Substitutions in a minibinder against a blue copper protein

The target was a blue (type 1) copper domain-containing protein from Pseudomonadota, possibly one domain of a larger chain. Its binding site was formed by loops and was largely nonpolar. The binder was a helical protein of 86 residues. All structures were computed, and every statement about binding reflects an assessment of the modelled interface rather than a measurement.

Target: MVTTSAYAADEHIVEITGFKFVPATITVKAGDTITWLNKDIAPHTATADDSSFDTGLLKQNESGSITVTENQTIAYFCKFHPSMKASLTVK

Starting binder: DPDIEAMVEVLVNLPEEKKFIELALDMKNYPENGDFEVMRKVLKVLLRKLSKKEIEKLLEYVKEMLKDDPELYNKFMKIFEEVKNQ

Predicted starting complex, target first:
């Protein structure tokens, strides 16, 4: 019955700390989940340059997730702090 | 800008002992390449929400936070004065 599931996919954690995404670059597979966890007191977002995703505002200790589906590289940033930049590559 | 309003609302409602440190730290973390539009938007909201005494306290914290980056401090003060005079 469930032959394709989230279990075939890995979860990747990106911490938001010190006004940085950690790690700032990751490579993942189509179907994987990426979760941002904000450890800063200041709120942050992870917002794609191409608008394909936006976690919205994450307060301290809040998290947001996406599932990636297409082979591509996506640059993203915090919309409150645009110098906070990172990227993900989906293979 | 509702996203900026929401972010500022989180910061201005922090406890007093953290509020001005976090506001000043937020001002320190703006773009490297001279695009200060988000800082300008944040300062517009702050000038509406903070009292005159709170603004004076913010400026003291920003001065201390940016003491090692006088170029950024000068850019901050220029933008602050521009927004204040609108």

Initially, binder helix 1 lay across target P43, L57, K59 and F80 and formed a salt bridge with K79. The following loop and helix 2 met target I41, F19 and H81, and helix 3 reached F80 and P82. Each step was made from, and compared with, the best design so far, called the parent. All substitutions refer to the binder.

Step 1. E9D, E22Q, V38T and K44R together were predicted to improve binding, and this design became the parent. In helix 2, the neutral Q22 kept the contact with target I41 and added A42. In helix 3, T38 only grazed target F80 and P82, against which valine had rested. Positions 9 and 44 lay outside the interface. Removing a charge beside nonpolar I41 may have helped, but no substitution was isolated.

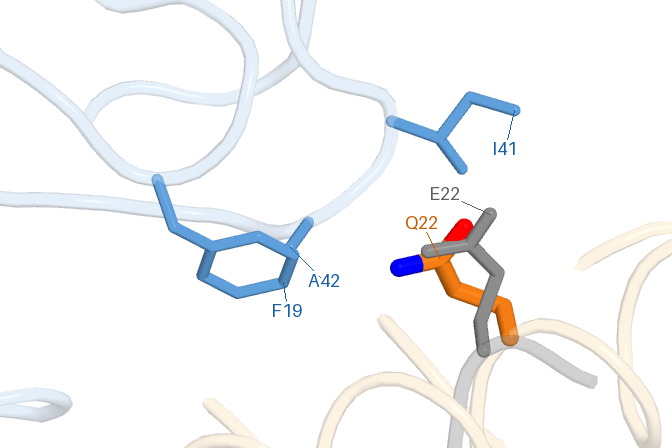
E22Q beside target F19, I41 and A42, with the old side chain gray, the new one orange and target residues blue. These views use one predicted model apiece and draw its polar contacts as dashes; the text counts only contacts that most of the models share.

Step 2. With D3N, K18E, Q22A and D26G, the design ranked far lower and could not be placed reliably on the target. The set removed the helix 1 charge that paired with target K79, reversed a loop charge near I41, and trimmed the helix 2 side chains meeting I41, A42, F19 and H81. Glycine may also have destabilized that helix.

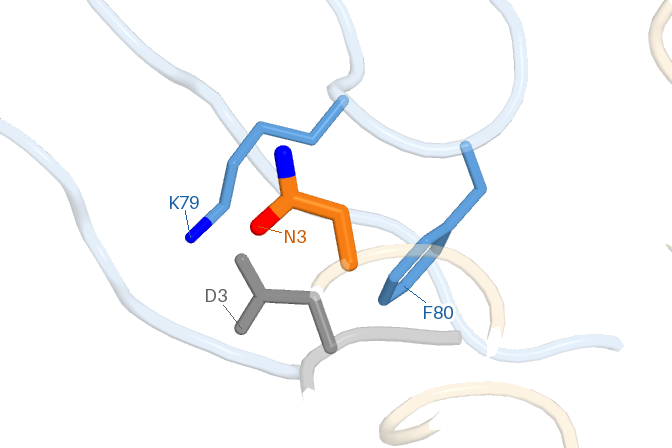
D3N with target K79 and F80.

Step 3. V10L alone was predicted to impair binding severely. Leucine at this helix 1 position met the same target residues as valine, P43, L57 and K59, so the contacts did not explain the loss. The space may suit a short, branched side chain better than a longer one.

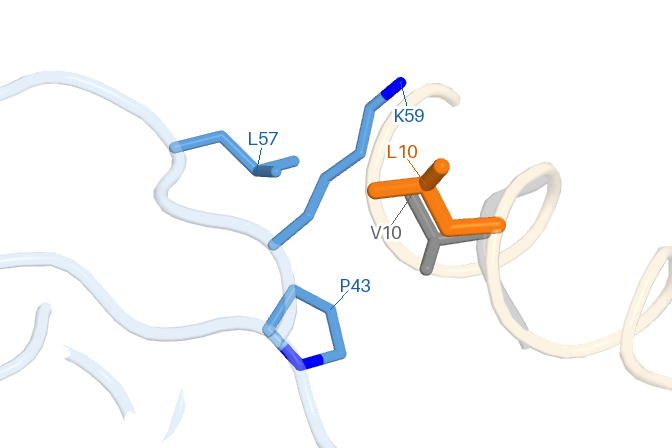
V10L with target P43, L57 and K59.

Step 4. The combination D3L, A6I, D26M and N29Y ranked lower. In helix 1, I6 gained firmer contact with target L57, while L3 stayed against K79 without the salt bridge. In helix 2, M26 lost the hydrogen bond to target H81, and Y29 reached beyond F19 to hydrogen-bond with the backbone of H81, S83 and M84. The lost charge pair may have outweighed these additions.

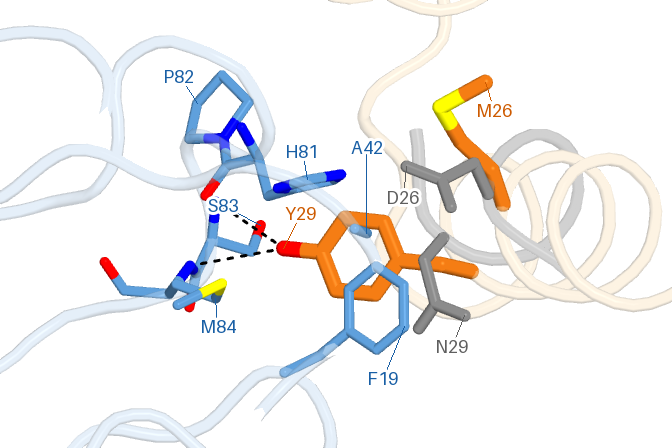
N29Y and D26M with target F19, A42, H81, P82, S83 and M84.

Step 5. D26V by itself was predicted to improve binding and was carried forward. Valine kept this helix 2 position against target F19 but gave up the hydrogen bond to H81. Elsewhere, binder L11 reached target A42, and binder Y30 and N33 formed hydrogen bonds with F80 and S83, while binder L25 and E32 lost contacts. A small nonpolar group beside the F19 ring may have let the helix settle more favorably.

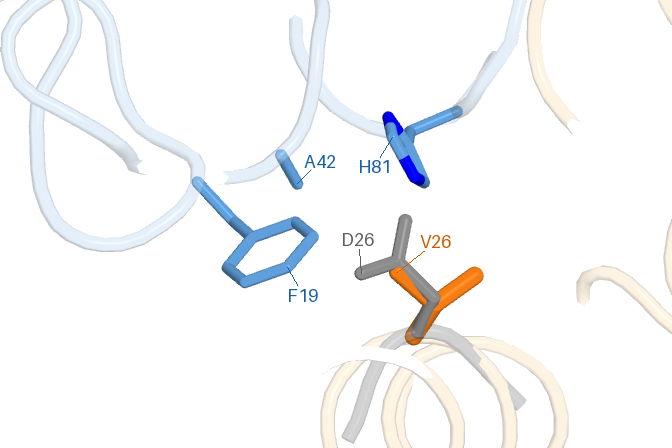
D26V with target F19, A42 and H81.

Step 6. L11F, L14R, K18V and D35N ranked far lower, leaving the binder's position uncertain. In the parent, L11 had covered target A42 and P43, loop residue L14 had covered I41 with K18 nearby, and loop residue D35 had hydrogen-bonded to S83. Added bulk or charge on the nonpolar patch, or weaker bonding to S83, could each have contributed.

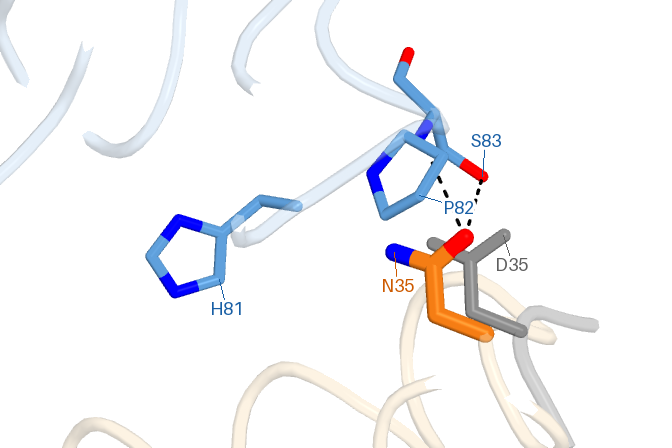
D35N with target H81, P82 and S83.

Step 7. A large impairment of binding was predicted for L14M, Y30M, N33T and T38F. M14 still met target I41, and F38 extended from P82 to F80. At the end of helix 2, however, M30 lost the hydrogen bond to the target F80 backbone and the contact with H81, and T33 let go of S83. Binder V26 and N29 also left target F19. The extra aromatic contact apparently could not offset these losses.

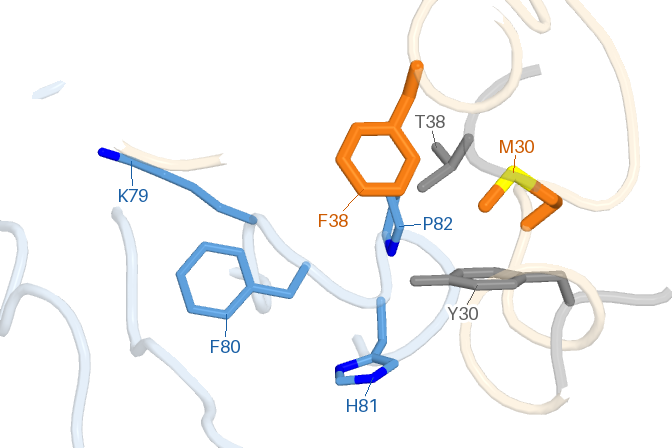
T38F and Y30M with target K79, F80, H81 and P82.

Step 8. L11Y, L14F, V26T and D35F also ranked far lower, and no dependable binding arrangement emerged. Rings replaced the leucines over target I41, A42 and P43, where they may have been too bulky. T26 placed a hydroxyl at the position facing target F19, and the F35 side chain could not hydrogen-bond to S83.

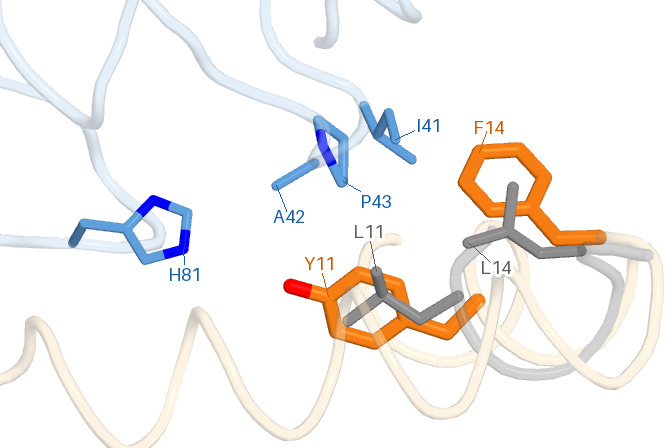
L11Y and L14F with target I41, A42, P43 and H81.

Step 9. Q22R, N29W, Y30R and T38K were predicted to impair binding greatly, and the model of the complex was unreliable. Long, positive side chains replaced those meeting target I41, F80, H81 and P82, and a large ring was introduced beside F19. Burying charge against this mostly nonpolar surface would probably be costly.

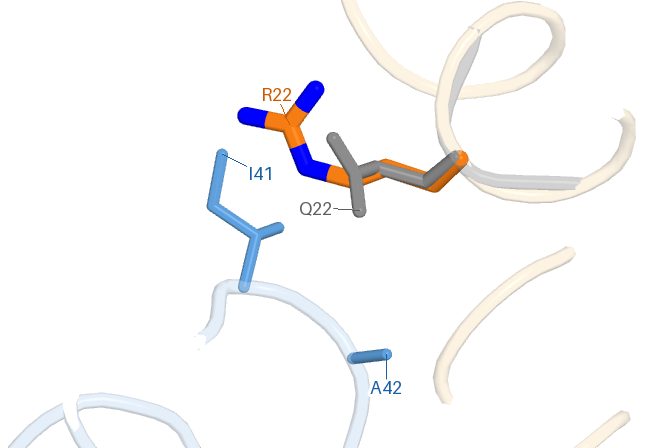
Q22R, overlaid on the parent's pose, with target I41 and A42.

Step 10. The design carrying D3S, L25A, Y30F and N33I ranked far lower and had no well-defined placement. It lacked the charge that paired with target K79, the tyrosine hydroxyl available to the F80 backbone, and the asparagine beside S83. L25A shortened a side chain only loosely touching target F19. Several polar anchors were thus altered at once, and their contributions could not be separated.

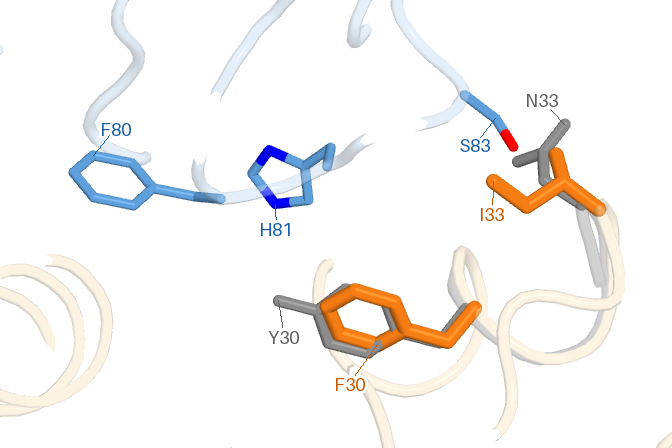
Y30F and N33I, overlaid on the parent's pose, with target F80, H81 and S83.

Step 11. F20Y, I21E, Q22E and V26D, all in helix 2, left predicted binding essentially unchanged, and the parent was retained. Positions 20 and 21 made no lasting contact, E22 still met target I41, and D26 traded contact with F19 for a hydrogen bond to H81. Both original acids were therefore tolerated in this setting, which limited how much could be read into steps 1 and 5.

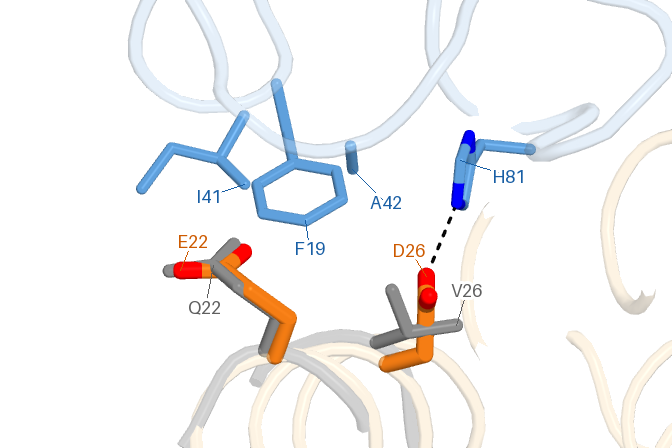
V26D and Q22E with target F19, I41, A42 and H81.

Step 12. L25F, V26Q, D35S and T38S ranked far lower. F25 pressed more fully against target F19, and Q26 exchanged that contact for hydrogen bonds to F80 and H81. The short serines, however, withdrew from target P82 and S83, and binder Y30 lost contact with H81. New bonds from helix 2 seemingly did not compensate for the loosened loop and helix 3.

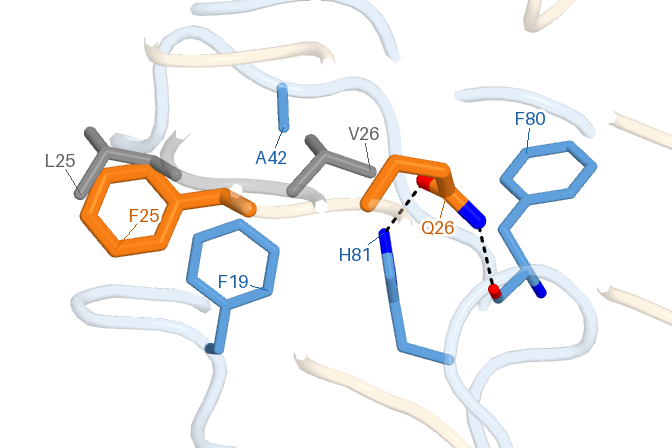
V26Q and L25F with target F19, A42, F80 and H81.

Step 13. Predicted binding was about the same after L11I, L14M, Q22A and L25M, so none was kept. I11 held target P43 but lost A42, M14 preserved the contact with I41, and A22 largely withdrew from it. M25 sat closer to target F19, and binder K18 gained contact with I41 and a hydrogen bond to Q60. These positions appeared to accept nonpolar replacements, with gains balancing losses.

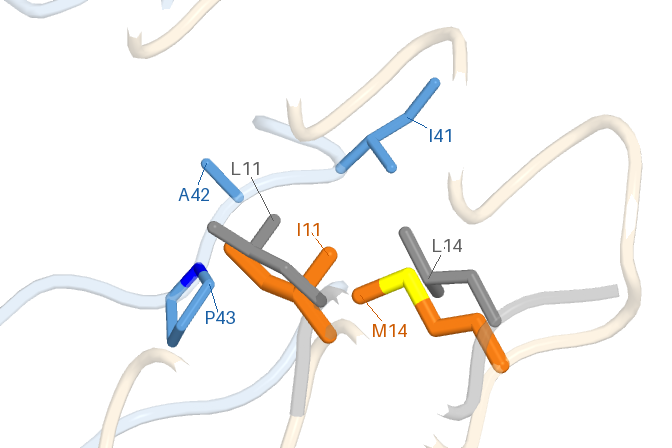
L11I and L14M with target I41, A42 and P43.

Step 14. N29F, P31V, D69A and K78E ranked higher and gave the next parent. In helix 2, asparagine had met only target F19, whereas F29 also covered H81, S83 and M84. Binder L25 regained target F19, although binder N33 lost its backbone hydrogen bond to S83. The other substitutions made no direct contact. The ring plausibly filled a nonpolar recess, but removing proline from helix 2 could also have helped.

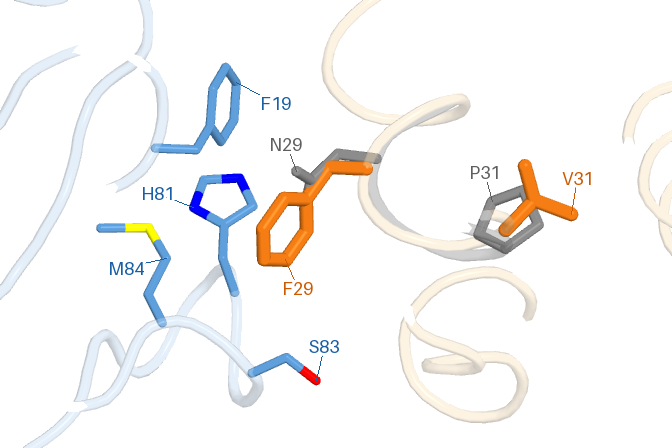
N29F and P31V with target F19, H81, S83 and M84.

Step 15. L11A, F29E, V42I and N74K were predicted to impair binding sharply, and the binder's location became unclear. Positions 42 and 74, in helices 3 and 5, had been outside the interface. The likelier causes were the loss of leucine over target A42 and P43 and the replacement of the ring beside F19 and M84 with an acid.

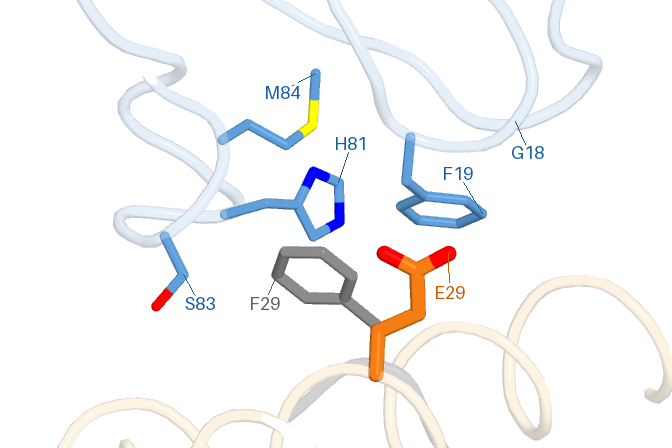
F29E, overlaid on the parent's pose, with target G18, F19, H81, S83 and M84.

Step 16. A6S, L14S, N33A and D35S ranked far lower. S6 remained at the fringe near target L57, but S14 no longer reached I41. A33 and S35 only brushed target S83, and the hydrogen bond from position 35 was gone. Binder L25 and T38 also lost target F19 and P82. Shorter side chains appeared to have loosened both ends of the interface.

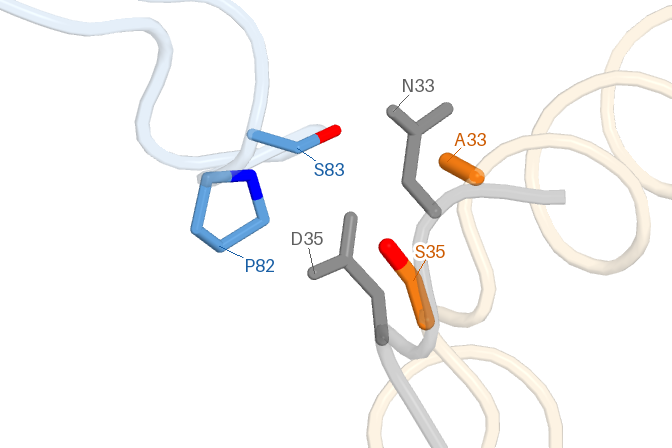
D35S and N33A with target P82 and S83.

Step 17. The single substitution Y30W was predicted to impair binding. Like tyrosine, tryptophan hydrogen-bonded to the target F80 backbone and lay against H81, but binder T38 lost contact with target P82. The larger ring on helix 2 may have pushed neighboring helix 3 away.

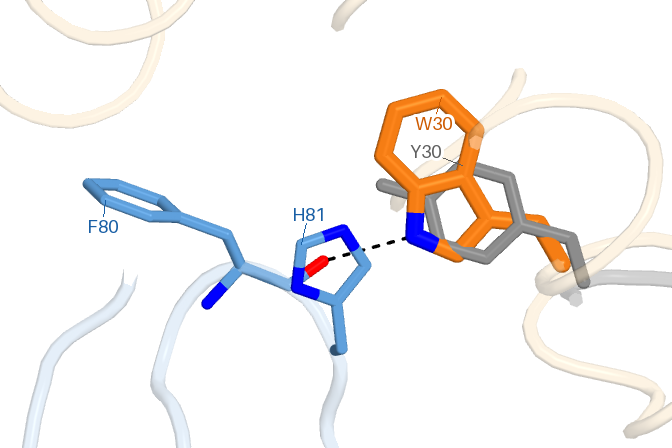
Y30W with target F80 and H81.

Step 18. F29N, T38V, V42T and A69K ranked level with the parent and were not adopted. N29 kept only target F19, V38 met P82 as threonine had, and positions 42 and 69 stayed clear of the target. Either the broad contact of F29 mattered less than it appeared to, or the accompanying substitutions compensated.

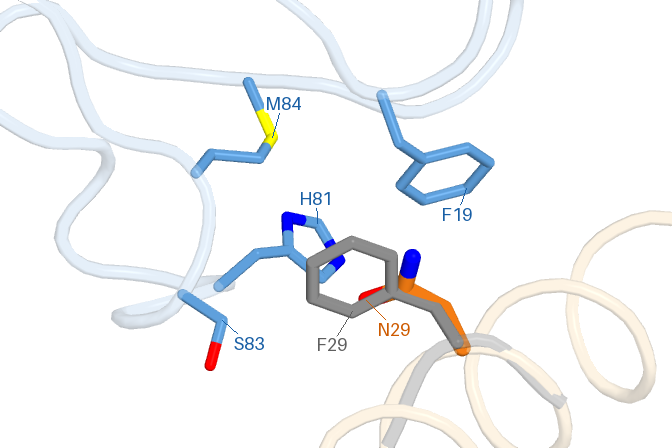
F29N with target F19, H81, S83 and M84.

Step 19. D3N, L14G, F29I and N33H ranked far lower, with no trustworthy model of the complex. The set removed the charge facing target K79 and the side chain covering I41. It also reshaped the helix 2 residues beside F19, H81, S83 and M84. Any of these could have contributed.

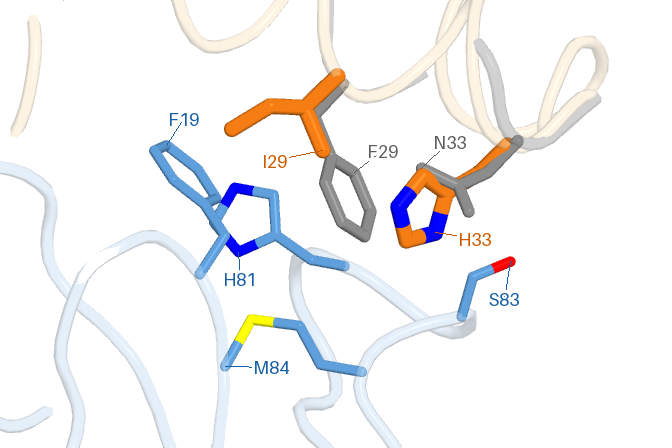
F29I and N33H, overlaid on the parent's pose, with target F19, H81, S83 and M84.

The best design was that of step 14, which ranked far higher than the start and had a confidently predicted interface. It carried E9D, E22Q, D26V, N29F, P31V, V38T, K44R, D69A and K78E.

Final binder: DPDIEAMVDVLVNLPEEKKFIQLALVMKFYVENGDFETMRKVLRVLLRKLSKKEIEKLLEYVKEMLKDAPELYNKFMEIFEEVKNQ

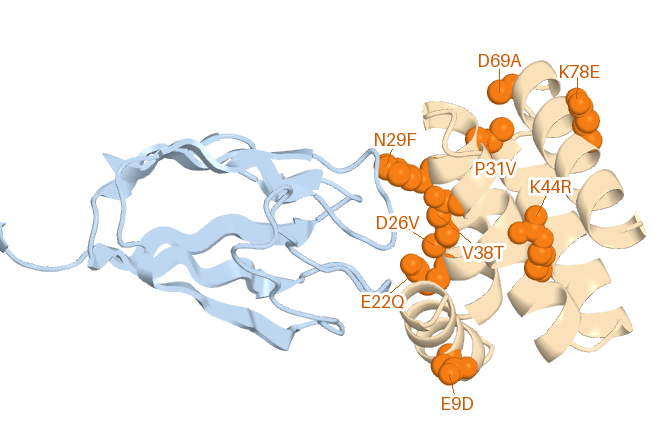
The final complex, with the target pale blue, the binder pale orange and side chains that differ from the start as orange spheres.

Overall, the predictions favored moderately sized nonpolar side chains over target I41, A42, P43, L57 and F80, supplied by binder M7, V10, L11 and L14. Valine was strongly preferred to leucine at position 10. Isoleucine at 11 and methionine at 14 were tolerated, whereas rings or very small residues at these two positions appeared only in much poorer designs. Around target F19, the predictions favored valine at binder position 26, flanked by L25 and F29, although the benefit of that ring was never isolated.

The favored polar contacts were an acid at binder position 3 for target K79, tyrosine rather than tryptophan at 30 for the F80 backbone and H81, and N33 and D35 for S83. Every design that replaced D3, Y30, N33 or D35 ranked lower, though only Y30 was changed alone. Threonine or valine at 38 suited target P82. The predictions argued against putting new charges on the nonpolar surface, enlarging side chains that already fitted, and giving up these polar anchors for broader contact elsewhere.